# Reading a minibinder's interface with integration host factor

The surface this binder covers runs along a helix of its target, across a short loop and onto the helices beyond, mixing small and hydrophobic side chains with glutamines and charged residues. The target is integration host factor from Actinomycetes.

Target sequence: MPPVPRLTSEQRQAALEKAKLLRQQRTALLAAVKDGVITLPGVLEQAAADPDGAAARTRVRLLLRSLPGFGPVSAQRLMDEVGISDTRRVRGLGERQRNLLVAAVER

The binder is a helical minibinder of 85 residues that meets this surface mainly through its second and third helices.

Starting sequence: SSALVDELAQRMVEKLRRRPGKGSPVIRLTGIKFALKHLRYEAREELKAKGGRSGEAKAKIELYTAMVKVAEAMIEEAVEEEKRQ

Here is the predicted structure of the unmutated complex.
């Protein structure tokens, strides 16, 4: 197990500020998805454009259950059908999986 | 983008910023950025559907790109302001 570096006070504060920003980005993204402002293909496009961004880092399960008309049960059912693990992030989706998700959501 | 497009982008994002919304300034501005990126995506899809031959779609893409940059700058300012309380 590699050693974990000890953080200075400045490094710890920067990590806390980064964590806050990441939470704010996630909140803004999921609200936009829930309100129908951003569609699933739109989220996938944003993730492709920025693999380190909020769209790319989002858990697939959380994204799907935030879509209008989806809940925890329907999101899980779709993930099982496509073969997507419960911990998968959007950036970890393959092209086939992305196409299957879009097709299922747009029915 | 042209200076005219940049000026218009600044004015449009400032107008969006003044709209009421939930959450901190960082959350609200980030939501604006996500919405603008989505509008740009739709304009890119429109351009592809028209075989790359739409001046209107190209203009939208240019404008939304400039607006995203404005929103990004405003987000950075809002983040720094939150650090000061």
């Amino acid at each position: 197990m590699p050693p974990v570096p000890r953080l200075t006070s400045e490094q710890r504060q920067a990590a806390l500020e980064k964590a806050k920003l990441l939470r704010q980005q996630r909140t803004a993204l999921l609200a936009a998805v829930k309100d129908g402002v951003i569609t699933l293909p739109g989220v996938l496009e944003q993730a492709a454009a920025d693999p380190d961004g909020a769209a790319a880092r989002t858990r697939v399960r959380l994204l799907l259950r935030s879509l209008p008309g989806f809940g925890p049960v329907s999101a899980q059912r779709l993930m099982d059908e496509v073969g997507i693990s419960d911990t998968r992030r959007v950036r970890g989706l393959g092209e086939r999986q992305r196409n299957l998700l879009v097709a299922a959501v747009e029915r | 983008s042209s200076a005219l497009v940049d000026e218009l982008a600044q004015r449009m994002v400032e107008k969006l910023r003044r709209r009421p919304g939930k959450g901190s300034p960082v959350i609200r501005l980030t939501g604006i950025k996500f919405a603008l990126k989505h509008l740009r995506y739709e304009a890119r899809e429109e351009l592809k559907a028209k075989g790359g031959r739409s001046g209107e779609a190209k203009a939208k893409i240019e404008l939304y790109t400039a607006m995203v940059k404005v929103a990004e700058a405003m987000i950075e300012e809002a983040v720094e302001e939150e650090k000061r309380q």

All structures and binding effects here are model predictions, not experimental findings. Each variant makes one replacement in the working design, meaning the best design so far, and is compared with it.

## Ile27 to His

Ile27, on the binder's second helix, packs against the target's Gln24, Thr27 and Ala28. Is predicted binding diminished with histidine here?

Yes, greatly. His27 keeps Thr27 and Ala28 but loses Gln24, and the hydrogen bond from the binder's Ser24 to that glutamine also disappears. A flat, polar ring probably fits less well than a branched hydrocarbon. Ile27 stays.

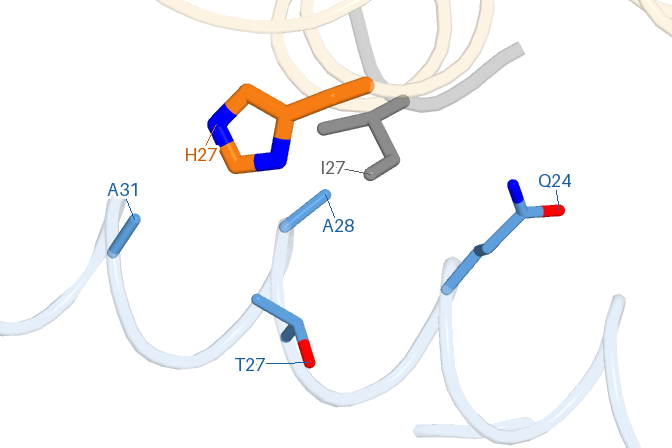
Ile27 to His beside target Gln24, Thr27, Ala28 and Ala31, with the old side chain gray, the new one orange and target residues blue. Only one of the repeated predictions is pictured each time, with dashes for its possible hydrogen bonds; the discussion ignores those that don't recur across predictions.

## Lys83 to Leu

Lys83, on the binder's third helix, packs against the target's Glu17 and forms a salt bridge with it. Is the leucine variant predicted to be a stronger or weaker binder?

Much weaker. Leu83 still touches Glu17 but offers its carboxylate no polar partner, which is the likely cost. Lys83 is kept.

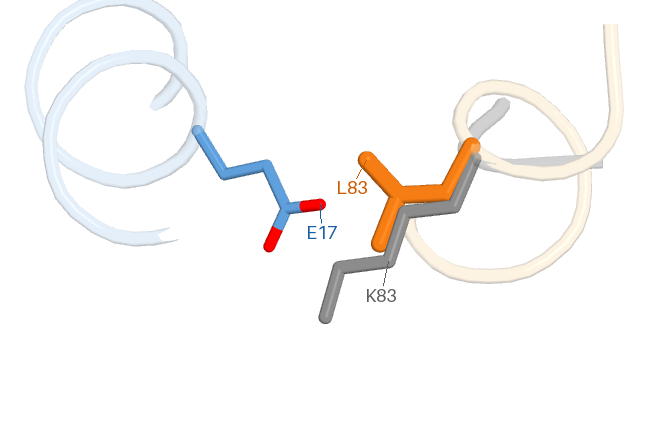
Lys83 to Leu next to target Glu17.

## Val79 to Thr

Val79, also on the third helix, only grazes the target's Leu21. How does predicted binding shift, if at all, with threonine?

It shifts sharply downward. Thr79 has no lasting contact with the target, and binder Ser24 loses its hydrogen bond to target Gln24. These small changes hardly explain so large a drop, though a hydroxyl may disturb the binder's own packing. Val79 remains.

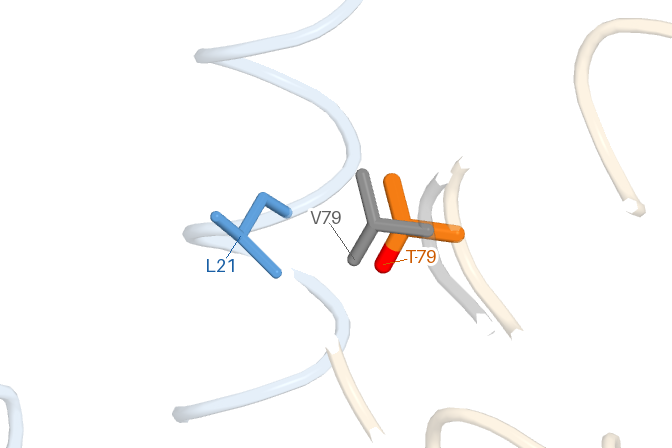
Val79 to Thr near target Leu21.

## Phe34 to Asn

Phe34, midway along the binder's second helix, packs against the target's Ala28, Leu29 and Ile38 and has a backbone hydrogen bond with Gln46. Tighter or looser after a replacement with asparagine?

Far looser, in the prediction. The variant has no reliable placement on the target, so its contacts cannot be read. A small amide presumably cannot cover the hydrophobic patch as the ring does. Phe34 stays.

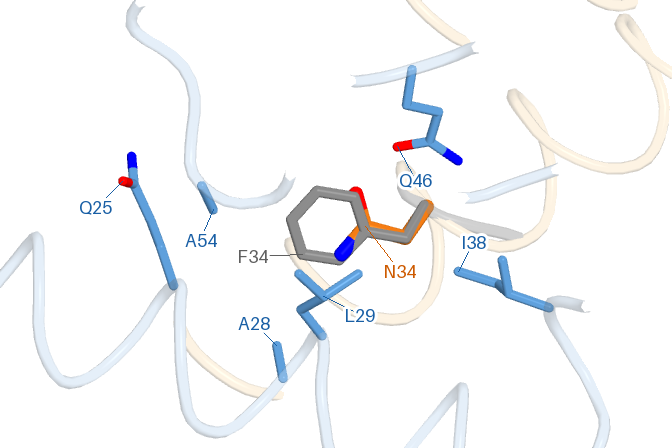
Phe34 to Asn, overlaid on the working design's pose, among target Ala28, Leu29, Ile38 and Gln46.

## His38 to Asn

One turn farther along, the binder's His38 rests on Ile38 and Thr39 in the target's loop. Which better describes the asparagine variant, a stronger predicted binder or a weaker one?

A stronger one. Asn38 still packs against target Ile38 and now hydrogen bonds to Thr39, including its backbone. Binder Ala35 gains contact with target Val37, and binder Arg44 forms a salt bridge with target Glu45, although Phe34 leaves target Ile38. The short amide seems well matched to the loop's exposed polar groups. Asn38 enters the working design.

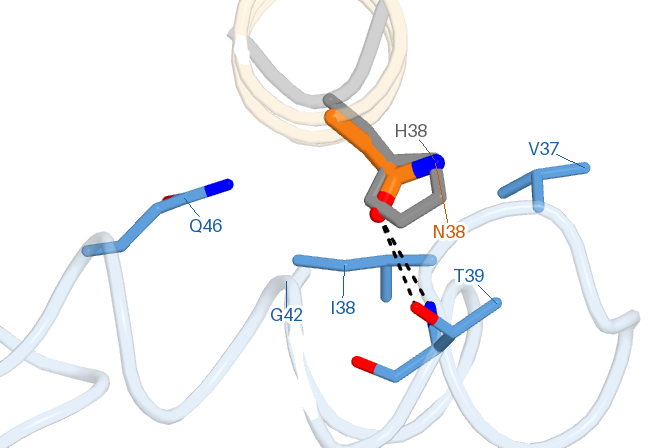
His38 to Asn against target Val37, Ile38 and Thr39.

## Phe34 to Ser

The binder's Phe34 now lies on target Ala28 and Leu29 and retains its backbone hydrogen bond with Gln46. Does serine diminish predicted binding?

Yes, severely, and no dependable arrangement of the complex emerges. Serine probably leaves most of the ring's space empty, a loss that the new hydrogen bonds at the loop do not offset. Phe34 is retained.

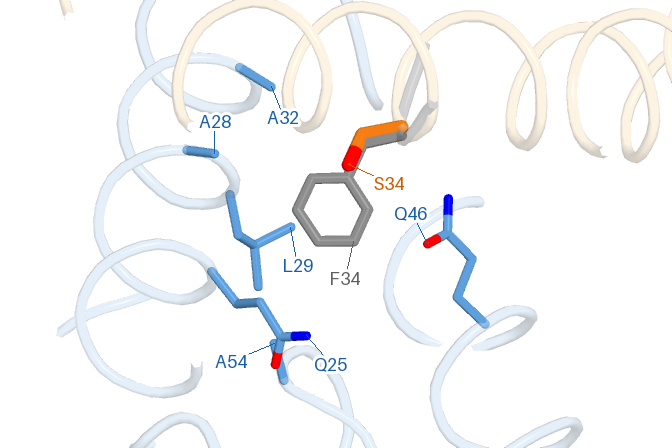
Ser34 in place of Phe34, superimposed on the working design's pose, near target Ala28, Leu29 and Gln46.

## Ala35 to Ile

Next door on the same helix, binder Ala35 touches Val37 in the target's loop. Is the isoleucine variant expected to bind more strongly or more weakly?

More weakly. Ile35 touches the same valine and finds no new partner. The contacts do not show why it fares worse, but the extra bulk may crowd the loop, and isoleucine favors a helix less than alanine does. Ala35 stays.

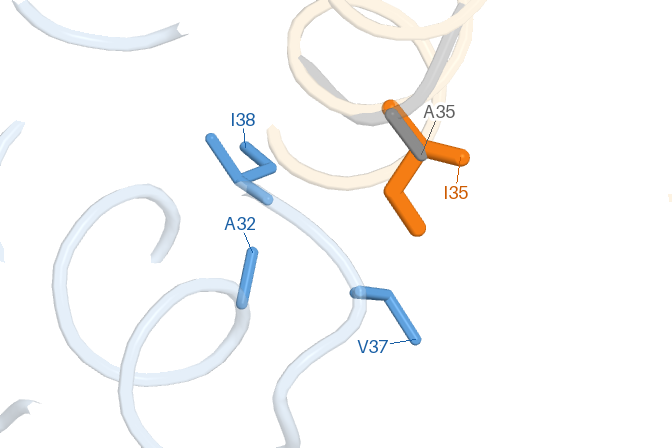
Ala35 to Ile beside target Ala32, Val37 and Ile38.

## Thr30 to Ser

Thr30, on the binder's second helix, packs against target Gln25 and Ala28. Serine keeps the hydroxyl and drops a methyl group. Which way does predicted binding move, if it moves?

Upward. Ser30 touches only Gln25, which binder Phe34 now reaches too, while binder Ala35 loses target Val37. The contacts give no clear explanation, though a smaller residue may let the helices settle together more comfortably. Ser30 is carried forward with Asn38.

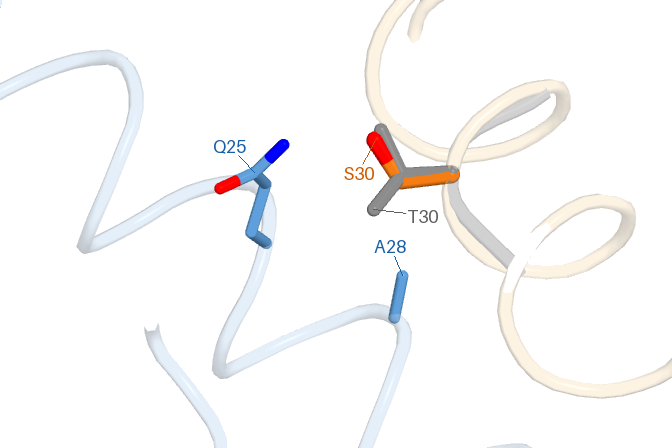
Thr30 to Ser facing target Gln25 and Ala28.

## Phe34 to Thr

In this working design, Phe34 packs against target Gln25, Ala28 and Leu29, with the backbone hydrogen bond to Gln46 intact. Is modelled binding tighter or looser with threonine?

Much looser, with no trustworthy position for the binder. Threonine has a methyl group that serine lacks, but that is apparently far too little to stand in for a ring. Phe34 remains.

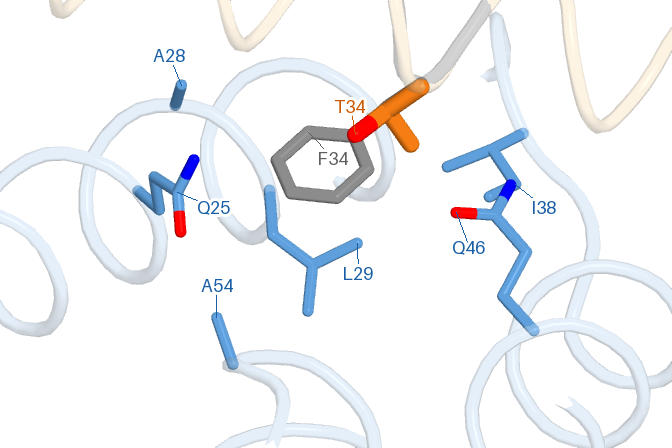
Phe34 to Thr, laid onto the working design's pose, with target Gln25, Ala28, Leu29 and Gln46.

## Phe34 to Asn alongside Ser30 and Asn38

Asparagine now replaces Phe34 in a binder carrying Ser30 and Asn38, where the ring covers target Gln25, Ala28 and Leu29. Does the prediction describe a stronger binder or a weaker one?

A far weaker one, whose placement is again uncertain. The changed neighbors do not rescue the amide, which suggests that the need for bulk comes from the target's surface. The working design is unchanged.

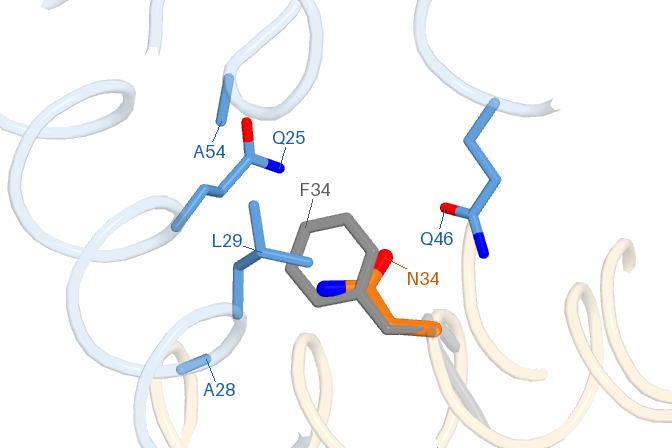
Phe34 to Asn, overlaid on the pose of the Ser30 and Asn38 design, near target Gln25, Ala28, Leu29 and Gln46.

## Phe34 to Trp

Tryptophan puts a larger ring system, with an NH group, where Phe34 meets target Gln25, Ala28 and Leu29. Is predicted binding diminished?

No, it is enhanced. Trp34 packs against target Ala28, Leu29, Gln46 and Ala55 and hydrogen bonds to the backbone of Gln25. The earlier backbone bond with Gln46 is gone, but binder Lys37 now hydrogen bonds to that residue. Binder Ala35 regains target Val37, while binder Ile27 loses target Thr27. The indole likely fills the site more completely while supplying a hydrogen bond donor that phenylalanine lacks. Trp34 joins the working design.

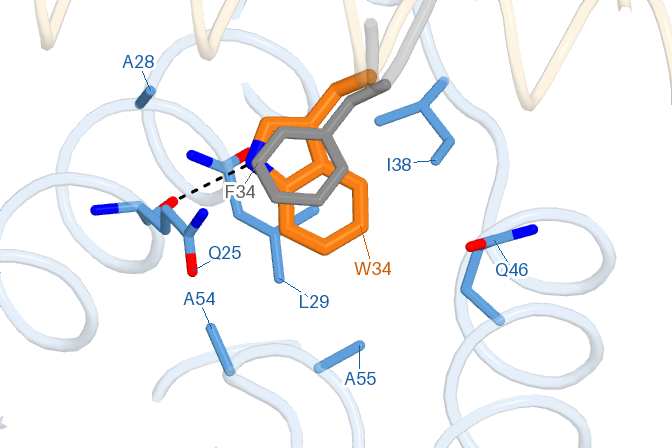
Phe34 to Trp among target Gln25, Ala28, Leu29, Gln46 and Ala55.

## Val26 to Tyr

Val26, near the start of the binder's second helix, packs against target Gln24. Does tyrosine make a stronger or weaker predicted binder?

A much weaker one. Tyr26 still touches Gln24, but binder Ile27 loses that residue and binder Ser30 loses target Gln25. Trp34 gives up its hydrogen bond to Gln25 and picks up target Ala32 and Ile38. The large ring appears to lever this end of the helix away, displacing the tryptophan. Val26 stays.

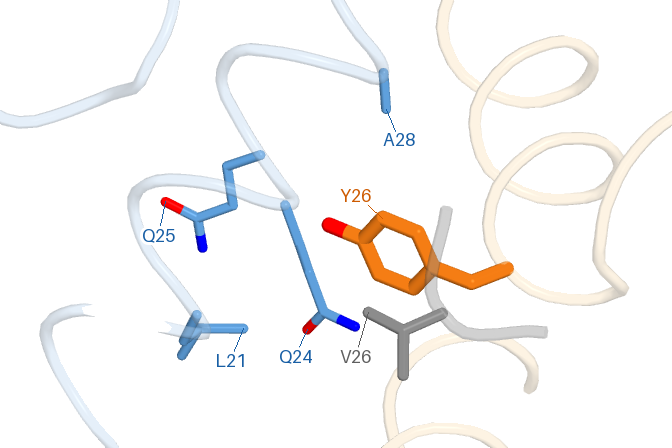
Val26 to Tyr near target Leu21, Gln24, Gln25 and Ala28.

## Asn38 to Arg

The binder's Asn38 packs against target Val37 and Ile38 and hydrogen bonds to Thr39. How does computed binding shift, if at all, with arginine?

Steeply downward, and the complex no longer has a convincing arrangement. Arginine can donate hydrogen bonds, but it is probably too long to make them where the helix runs so close to the loop. Asn38 is kept.

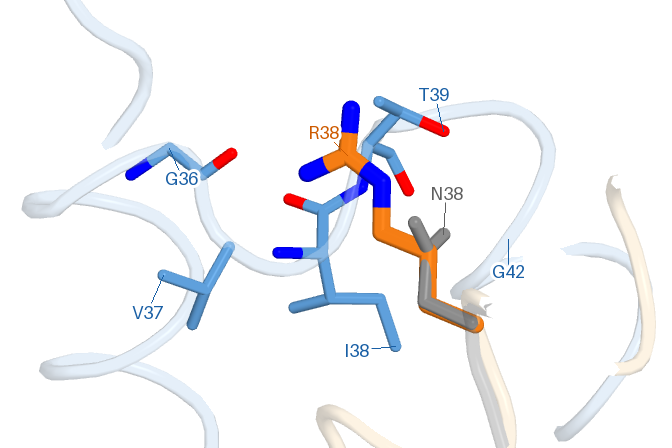
Asn38 to Arg, superimposed on the working design's pose, beside target Val37, Ile38 and Thr39.

## Ile27 to Phe

The binder's Ile27 now packs against target Gln24 and Ala28. Is predicted binding tighter or looser with phenylalanine?

Looser. Phe27 lies on target Thr27, Ala28 and Ala31, leaving Gln24, which also loses its hydrogen bond from binder Glu82. Histidine left the same glutamine, so ring shape, and not just polarity, seems to be the difficulty. Ile27 remains.

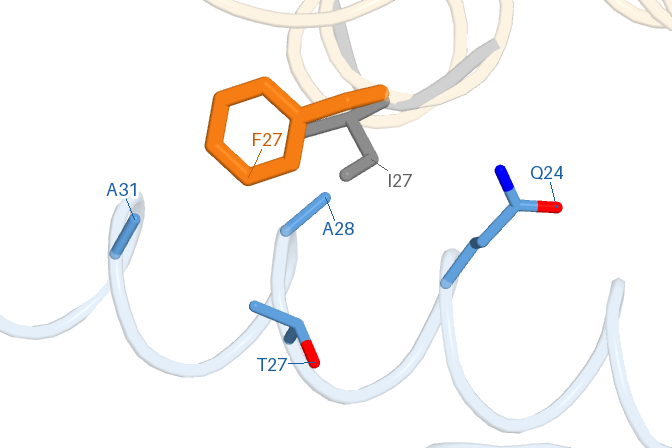
Ile27 to Phe with target Gln24, Thr27, Ala28 and Ala31.

## Ile27 to Val

Valine shortens the binder's Ile27 by one carbon where it meets target Gln24 and Ala28. Which better describes this variant, a stronger binder or a weaker one?

Neither; it is predicted to bind about equally well. Val27 keeps both partners, suggesting that a compact, branched hydrocarbon is enough here. With nothing gained, Ile27 stays.

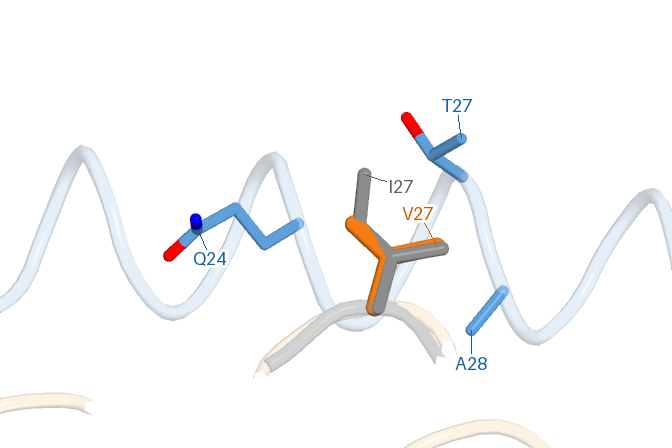
Ile27 to Val beside target Gln24, Thr27 and Ala28.

## Lys83 to Asn

Asparagine removes the positive charge with which binder Lys83 forms its salt bridge to target Glu17. Is predicted binding diminished?

No, it is essentially unchanged. Asn83 packs against Glu17 and hydrogen bonds to it. Set beside the leucine result, this suggests that the glutamate needs a polar partner but not necessarily a charged one. The working design keeps Lys83.

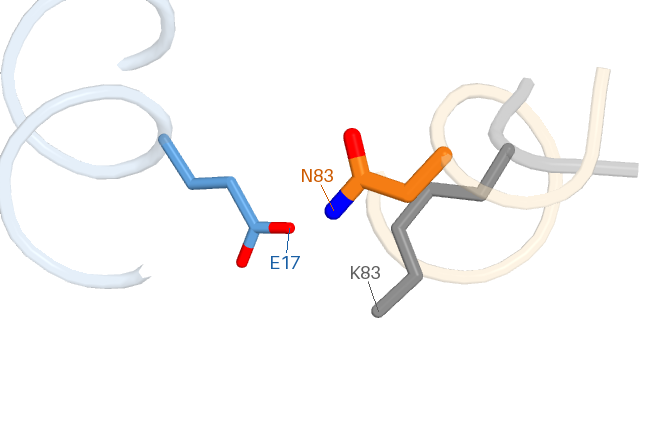
Lys83 to Asn next to target Glu17.

## What this target wants from a binder

The best design carries Thr30 to Ser, Phe34 to Trp and His38 to Asn. It is predicted to bind far better than the starting design, with a confidently modelled interface.

Final sequence: SSALVDELAQRMVEKLRRRPGKGSPVIRLSGIKWALKNLRYEAREELKAKGGRSGEAKAKIELYTAMVKVAEAMIEEAVEEEKRQ

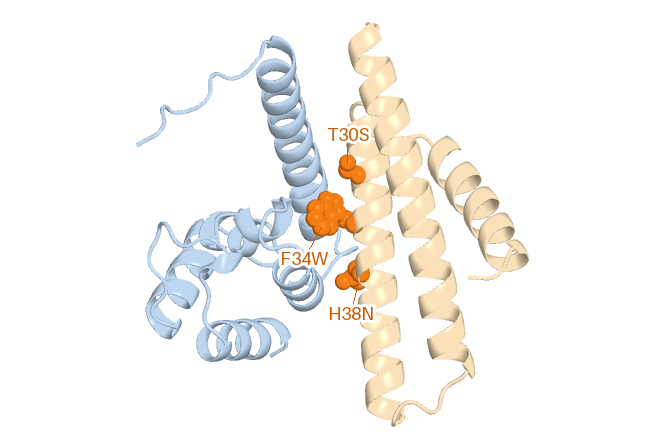
The final complex, with the target pale blue, the binder pale orange and the side chains that differ from the start as orange spheres.

The predictions favor a large aromatic residue at binder position 34, ideally tryptophan, covering target Ala28, Leu29 and Ala55 and bonding to the backbone of Gln25. They favor a short amide at binder position 38 to pair with target Thr39. Around these, compact side chains do best: valine at 26, isoleucine or valine at 27, serine at 30 and alanine at 35.

On the third helix, the predictions favor valine over threonine at 79 and a hydrogen bond donor at 83 for target Glu17. Binder Lys37, Tyr41, Arg44 and Glu82 complete the modelled interface, meeting target Gln46, Pro41, Glu45 and Lys20 respectively, though none is varied here.

The replacements to avoid, by these predictions, are small polar residues at binder position 34, rings at 26 or 27, added bulk at 35, a long charged chain at 38 and a purely hydrophobic side chain at 83.